Engineer: This site on phosphopantetheine adenylyltransferase from Bacillota mixes hydrophobic side chains and a strand's backbone with lysines, arginines and acidic residues. A binder has to cover the greasy parts while accommodating the charges among them.

The target sequence is: MHNKCVFAGTFDPPTAGHEKVVSVCLKMFDEVVVAVMTNGGKTPLLTVEERLSLLNKLYAGESRVKVISFGGAAVDLLERENTVFYVRGVRNTVDFEYENLDRFASKKLKKDMVTIYIPAEQEDLHISSTLVRNSVKFGKDFKGLVPAKIAEDLAAILKNK

The starting design, an 86-residue minibinder, is: GRRRRSFFFVLVQRDPGGSDVPRLRKRDDTGDEEAAREALREGFREFLDLRRRAPDDAELVFVYADSEPTLDAVLAVVARFLRSDR

The two are predicted to dock like this:
Amino acid sequence: MHNKCVFAGTFDPPTAGHEKVVSVCLKMFDEVVVAVMTNGGKTPLLTVEERLSLLNKLYAGESRVKVISFGGAAVDLLERENTVFYVRGVRNTVDFEYENLDRFASKKLKKDMVTIYIPAEQEDLHISSTLVRNSVKFGKDFKGLVPAKIAEDLAAILKNK
Amino acid sequence: GRRRRSFFFVLVQRDPGGSDVPRLRKRDDTGDEEAAREALREGFREFLDLRRRAPDDAELVFVYADSEPTLDAVLAVVARFLRSDR
Repeated sequence: MHNKCVFAGTFDPPTAGHEKVVSVCLKMFDEVVVAVMTNGGKTPLLTVEERLSLLNKLYAGESRVKVISFGGAAVDLLERENTVFYVRGVRNTVDFEYENLDRFASKKLKKDMVTIYIPAEQEDLHISSTLVRNSVKFGKDFKGLVPAKIAEDLAAILKNK
Repeated sequence: GRRRRSFFFVLVQRDPGGSDVPRLRKRDDTGDEEAAREALREGFREFLDLRRRAPDDAELVFVYADSEPTLDAVLAVVARFLRSDR
């Protein structure tokens, strides 16, 4: 049977943490939909097109990963992709509390929804898009926080801003 | 009254040395959504304790299922994870 999951986030920018979540998903599923969610209120560091470009480069050699953008709620995306499996990365109890609340709200709208939580490894608990964005803001090196394959691409995008 | 349901916590640890049996925990919950969230929070704390004690190269997944059909779907993907190459 073909199994598919949805891994949704802002990916602003994509991080090494996101990459590790996808690597675990590829051990569980035939297809992983990586969805850049566009319905946030905050001004992003990267445009949707820039985020998609980075993710498409990251997964260019991996046909099991589909990269998309999506403007609706996560439950609408699960319906569109015809899957029940929703994946979230979690680093700590604060992440979990947020995701737990969101899951119970979403479950009311999609009863068959299944949420899989993939924890960050101990050595990666510090990695987040917020840390990358702050490192950029203060002129600090971010290369260890993002996938090696796209680190130079991200740097180039940021120079042209 | 309050809705009753059973929760299943599936804690999966995959070591290089090869633990391949998921740890399944069942909880009965007679409460409302707040009680269900609290039960899941307790399960997640158990998972964090597992992560702290696990070998550095262990791969870990935490999954929650709130019905028998949901549990079947979860166990299928967990079985695939356990059979996969590192």

Analyst: All structures and outcomes here are computed rather than measured, with each effect drawn from comparing predicted interfaces. At the start, binder strand 3 pairs with the backbone of target Y117, helix 1 lies across target F96 and F104, and helix 2 covers target M28, F29 and F85. Replacements are always in the binder, and each is made on the best design so far, the template.

Engineer: Is T70M better, worse or the same as the starting design?

Analyst: Better, by prediction. Threonine and methionine at this helix 2 position both rest against target V114. The longer, less polar side chain may suit that hydrophobic neighbour, though it gains no new partner. T70M enters the template.

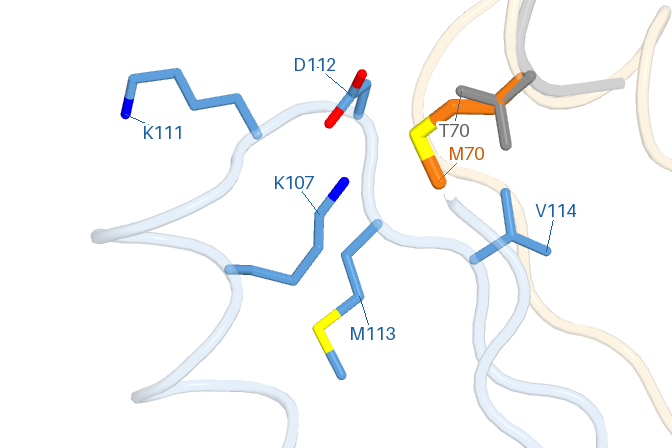
T70M is shown near target M113 and V114, with the old side chain gray, the new one orange and target residues blue. These views use one predicted model apiece and draw its polar contacts as dashes; the description keeps to bonds found in a majority of the models.

Engineer: Does D66Q make it bind better?

Analyst: Yes, predicted binding goes up. The loop aspartate's salt bridge to target K107 gives way to glutamine packing against that lysine, and binder M70 now reaches target V84. A neutral amide may be cheaper to shield from water here. The template now carries T70M/D66Q.

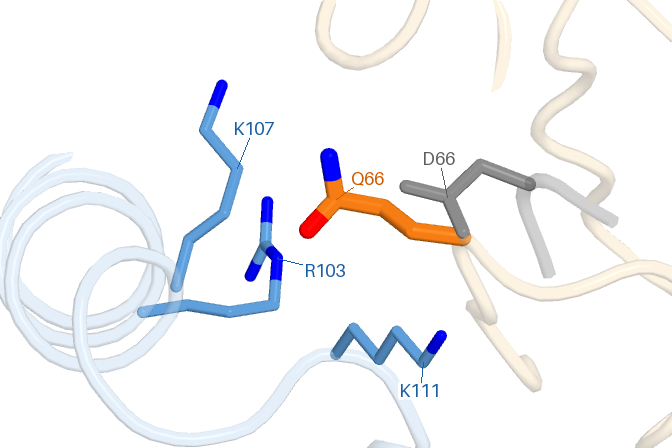
D66Q is shown with target R103, K107 and K111.

Engineer: What would you expect from E59D?

Analyst: Expect weaker binding. On strand 3, aspartate keeps glutamate's salt bridge to target K27 and adds one to target K20, so the local contacts don't explain the drop. Elsewhere, binder A36 loses target F104 and binder R80 loses target F29, which may outweigh the gains.

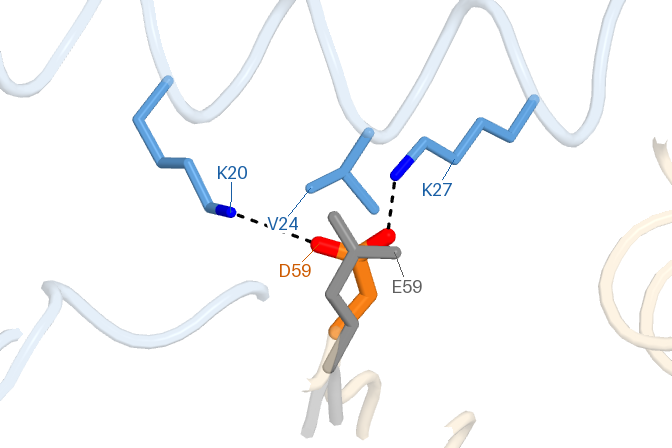
E59D is shown with target K20, V24 and K27.

Engineer: Agree or disagree: F44Q/L48Q/Y64L improves on the template?

Analyst: Disagree; it is predicted to be about equal. On helix 1, Q44 keeps target F96, trades target V90 for L101 and hydrogen-bonds to the backbone of target V94. Q48 leaves target T93 and only grazes V94. On strand 3, L64 exchanges target R103 for F104 and Y117, keeping its backbone bond to target T115. Helix 1 loses some other packing, so gains and losses may cancel. The template stays as it is.

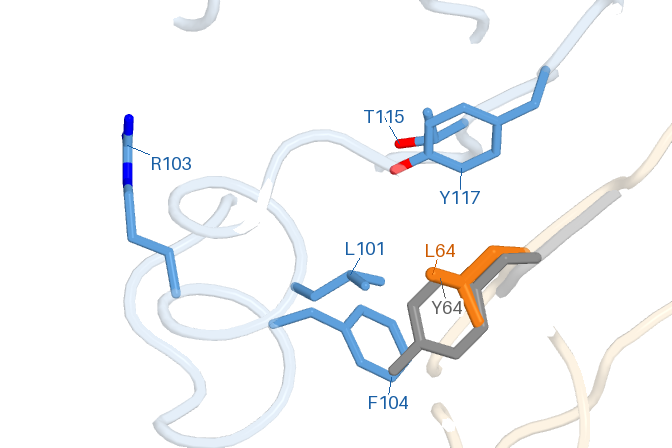
Y64L is shown with target R103, F104, T115 and Y117.

Engineer: After F81E, does binding go down, go up or stay level?

Analyst: It goes down sharply in the prediction. The helix 2 phenylalanine lies against target V24, K27 and M28, whereas with glutamate the binder cannot be placed reliably. A carboxylate probably suits this largely nonpolar patch poorly, despite the lysine.

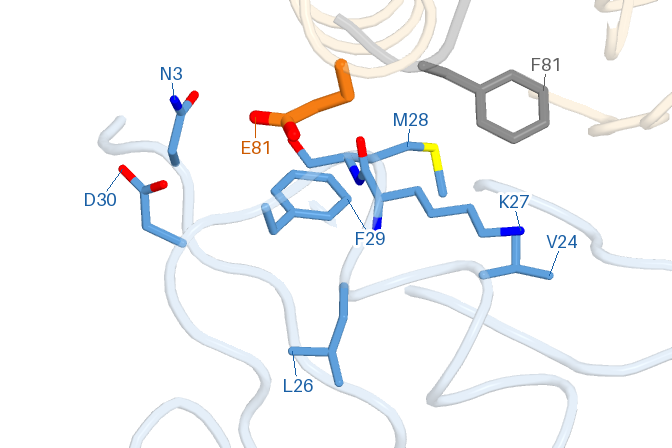
The F81E variant is laid onto the earlier design's pose, near target V24, K27 and M28.

Engineer: How does R52H compare with the template: better, worse or the same?

Analyst: About the same, as modelled. This helix 1 arginine only brushes target Q122, and histidine finds no lasting partner, so the position seems peripheral. Binder L40 picks up target F104, but the replacement is not kept.

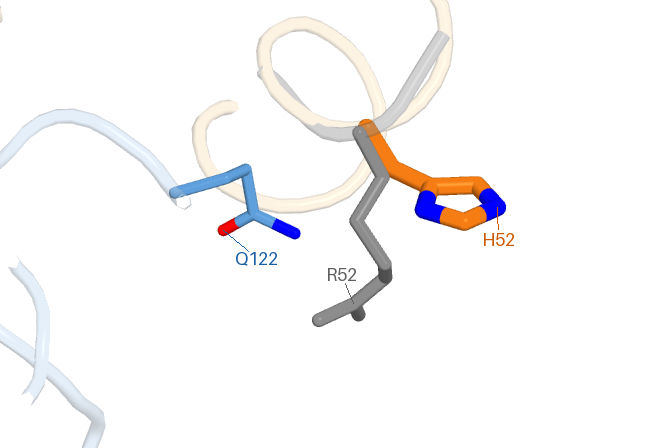
R52H is shown with target Q122.

Engineer: Does F9I improve binding?

Analyst: No, predicted binding stays about level. Neither side chain on strand 1 makes sustained contact with the target. Binder Y64 and Q66 lose their packing on target R103 and K107 at little apparent cost. The template keeps F9.

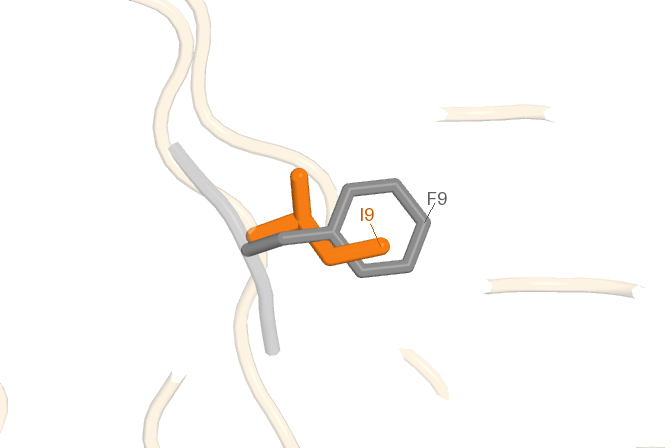
F9I is shown with no target residue close enough to draw.

Engineer: What should I expect with A65R?

Analyst: Expect much weaker binding. The strand 3 alanine sits against target V114, and the arginine design has no dependable docking arrangement. A long, charged side chain plausibly cannot fit where a methyl group does.

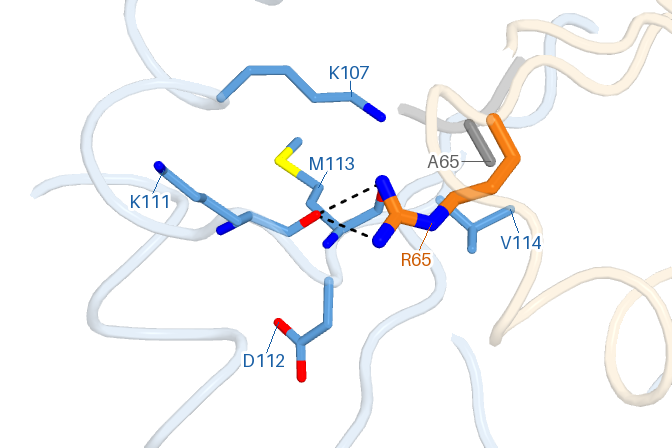
A65R is shown with target K107, K111 and V114.

Engineer: Suppose the claim is that F81D beats the template. Agree or disagree?

Analyst: Disagree; it is predicted to bind worse. The ring's packing on target V24, K27 and M28 shrinks to a glancing touch on K27, and the binder shifts, making some contacts and breaking others. The penalty is smaller than with glutamate, but both acids suggest this position needs hydrophobic bulk.

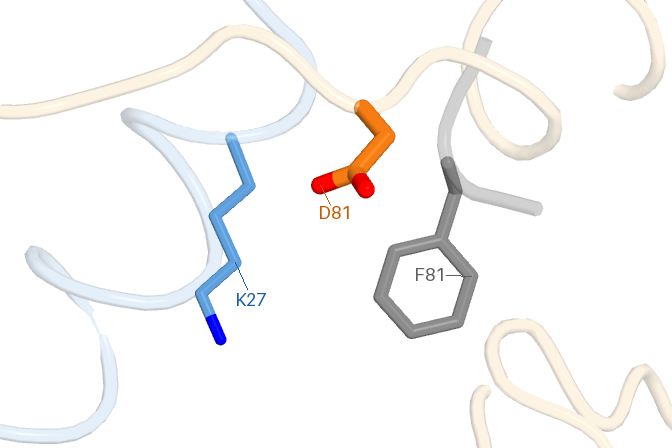
F81D is shown near target K27, with the old binder laid onto the new pose.

Engineer: Which way does binding go after F47A, if it moves?

Analyst: Down, by prediction. The helix 1 ring rests on target P119, which alanine no longer reaches, and binder R51 loses that proline too. Aromatic faces pack well against proline rings, so the lost cover is a likely cause.

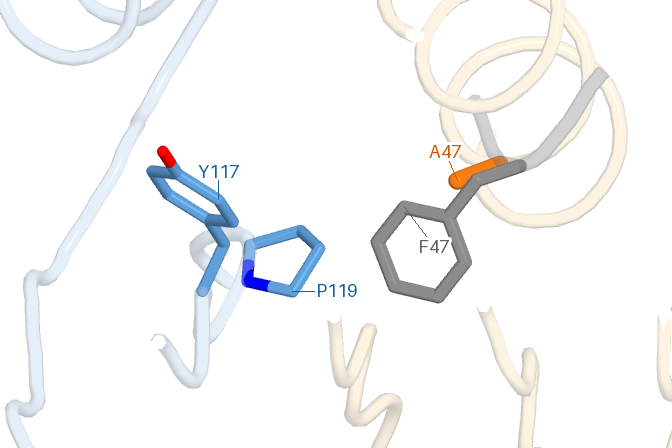
F47A is shown with target Y117 and P119.

Engineer: Is L60A better, worse or the same?

Analyst: Far worse, as computed. The strand 3 leucine only skims target I118 and P119, and alanine still skims P119. That small change doesn't explain so large a loss. Leucine may support the binder's own fold or hold the strand in place.

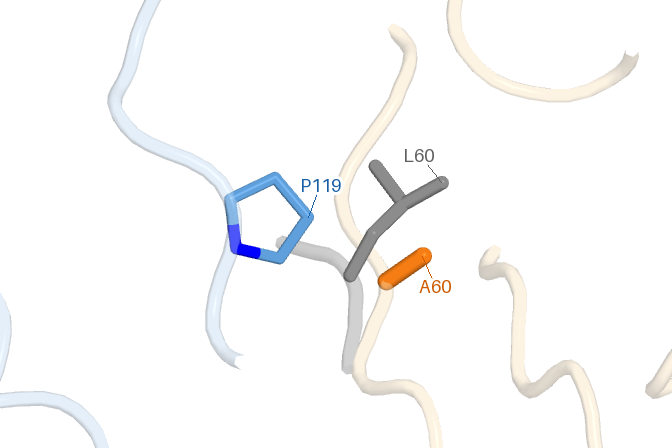
L60A is shown with target P119.

Engineer: Does E59F give better binding?

Analyst: No, it is predicted to bind much worse. Glutamate both packs against target K27 and pairs with its charge, while phenylalanine makes only faint contact with target V24. The ring apparently gives up a salt bridge without finding a hydrophobic seat in return.

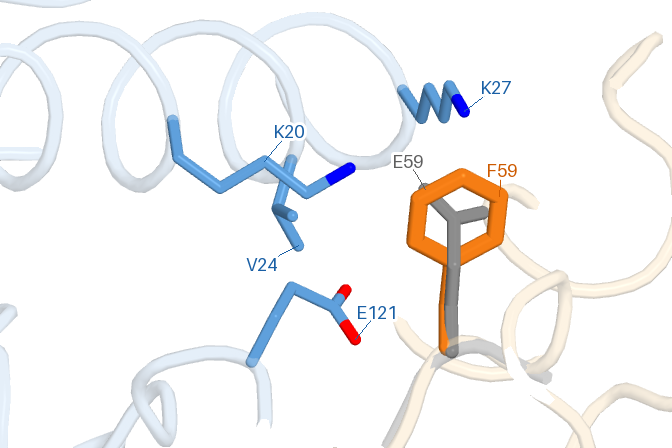
E59F is shown with target K20, V24, K27 and E121.

Engineer: What would you expect if R51S is applied?

Analyst: Expect weaker binding. Serine still touches target P119, as arginine does, but helix 1 changes partners. Binder R37 and R41 gain salt bridges to target D102, while binder A36 and R37 leave target F104 and binder L40 leaves target F96. The new charge pairs may not repay that lost packing.

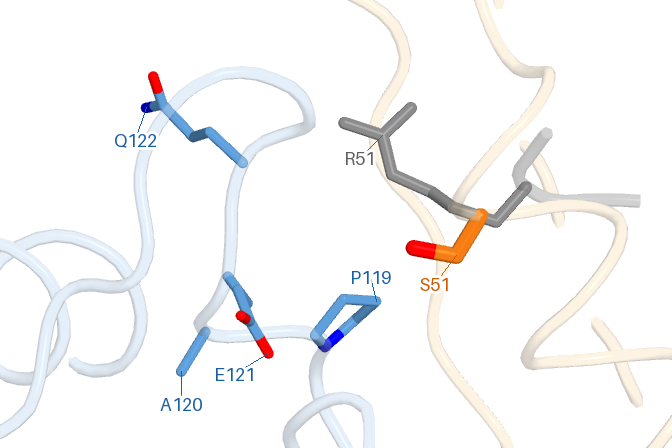
R51S is shown with target P119, A120, E121 and Q122.

Engineer: Agree or disagree: Q66L makes a better binder?

Analyst: Disagree; modelled binding is worse. Glutamine lies against target K107, whereas leucine meets target R103 and F104. Helix 1 gains packing, but binder F81 loses target K27. The contacts give no clear cause, though simply being uncharged seems insufficient here. Q66 stays.

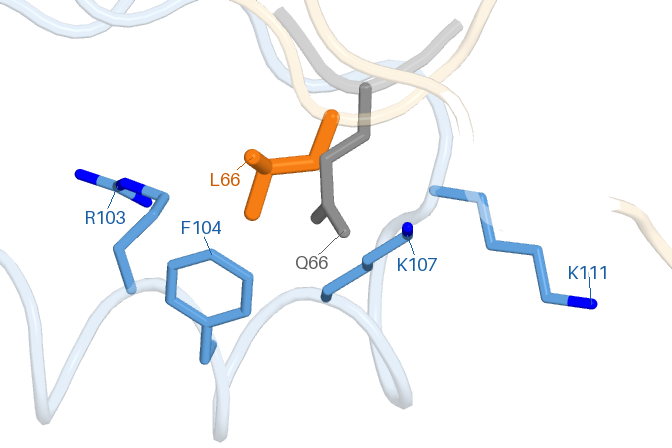
Q66L is shown with target R103, F104 and K107.

Engineer: After R80D, does binding fall, rise or hold?

Analyst: It falls steeply in the prediction. This helix 2 arginine lies along target M28 and F29 and forms a salt bridge with target D30. With aspartate, no trustworthy placement emerges. The short acid would probably lose the packing and repel D30.

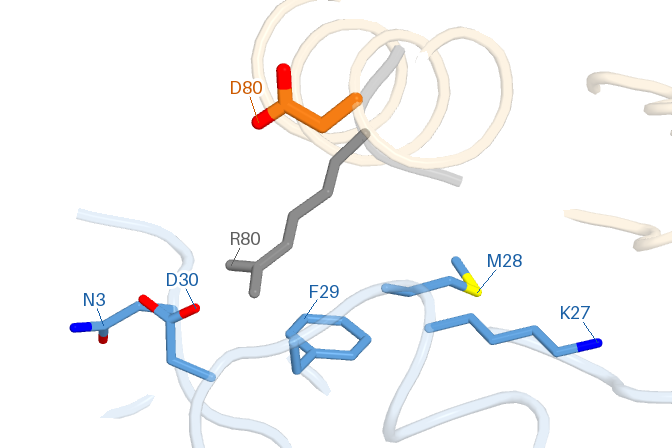
R80D is shown with target M28, F29 and D30.

Engineer: And is R80I better, worse or the same as the template?

Analyst: Far worse, by prediction, and again the binder's position is uncertain. Isoleucine could offer hydrophobic surface to target M28 and F29, but it cannot pair with target D30. Together, the two replacements suggest that arginine's combination of reach and positive charge matters.

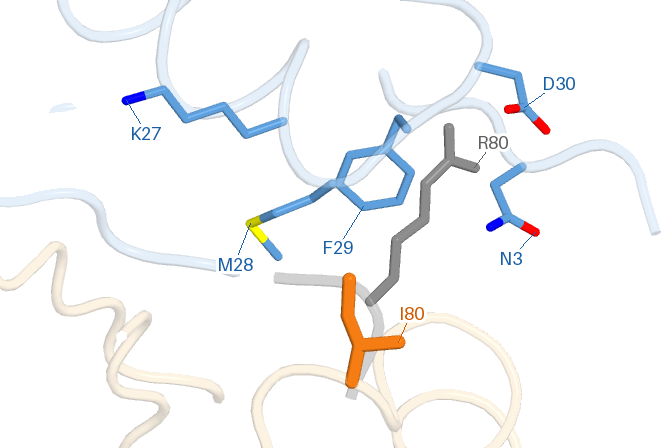
R80I is shown with target M28, F29 and D30.

Engineer: Does E59R strengthen binding?

Analyst: No, computed binding is weaker. The salt bridge to target K27 becomes a close approach of positive charges, which probably repel. Still, phenylalanine fares worse and aspartate also loses, so glutamate's length may matter along with its charge.

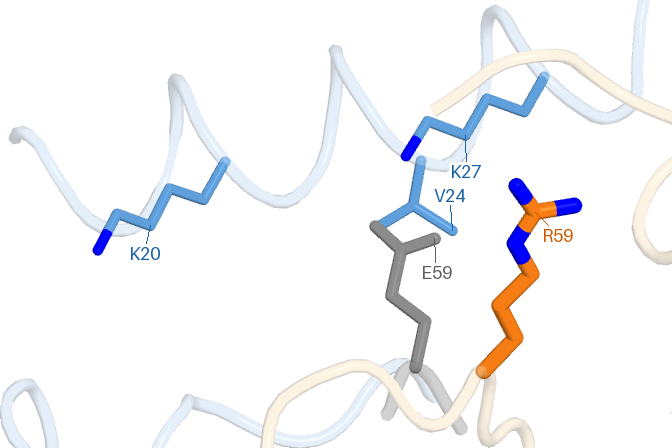
E59R is shown with target K20, V24 and K27.

Engineer: What would you expect from F44R/Y64E/V74A?

Analyst: Expect stronger binding. R44 gives up target V90 but stays on target F96 and adds a hydrogen bond to target Y117. E64 turns tyrosine's packing on target R103 into a salt bridge, keeps the backbone bond to target T115 and also touches Y117. On helix 2, A74 only grazes target F85 and V114, where valine packs on V114.

Elsewhere, binder L48, M70 and A73 gain target F96, M113 and F85, respectively. Binder L40 and E59 lose some packing, and binder R41 loses its salt bridge to target E97. Better-matched polar partners may explain the gain, but no single replacement can take the credit. All three enter the template.

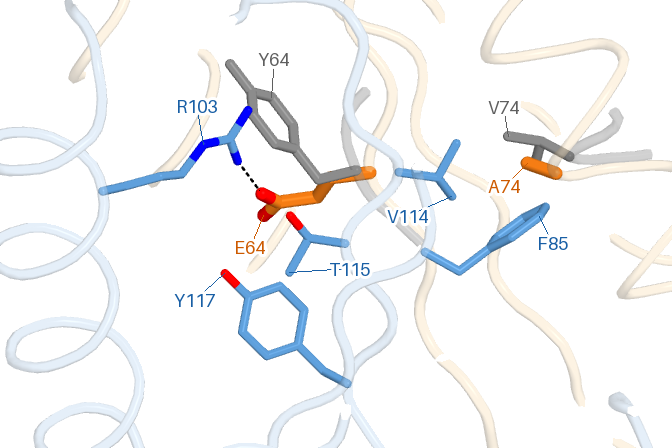
Y64E and V74A are shown with target F85, R103, V114, T115 and Y117.

Engineer: Which design is best overall?

Analyst: The one carrying F44R/Y64E/D66Q/T70M/V74A. It is predicted to bind far better than the start, and its interface is modelled with confidence.

Its sequence is: GRRRRSFFFVLVQRDPGGSDVPRLRKRDDTGDEEAAREALREGRREFLDLRRRAPDDAELVFVEAQSEPMLDAALAVVARFLRSDR

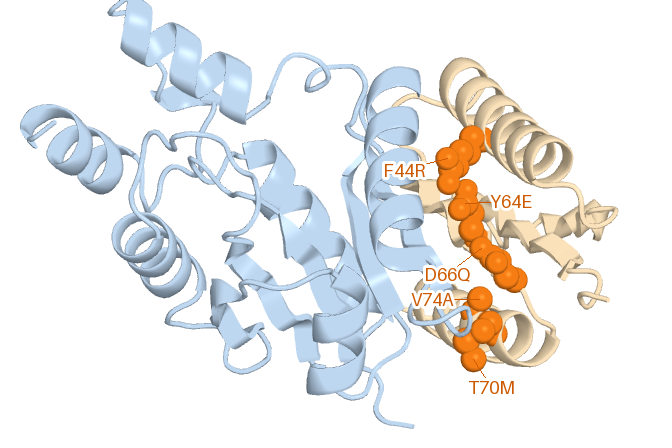
The whole final complex is shown with the target pale blue, the binder pale orange and side chains that differ from the start as orange spheres.

Engineer: So what does this target want from a binder?

Analyst: The predictions favor a paired strand flanked by hydrophobic packing. Binder F62 and E64 bond to the backbone of target Y117 and T115. Aromatic rings suit binder position 47, over target P119, and position 81, over target K27 and M28. Methionine suits binder position 70 beside target V114, and leucine is favored at 60.

Around that core, they favor polar side chains of suitable length: binder E59 for target K27, binder R80 for target D30, and glutamine at binder position 66. Binder R44, E64 and A74 are favored as a set. They argue against putting an acid at binder position 81 or arginine at 65, trimming 47, 51 or 60, and disturbing the charge pairs at 59 and 80.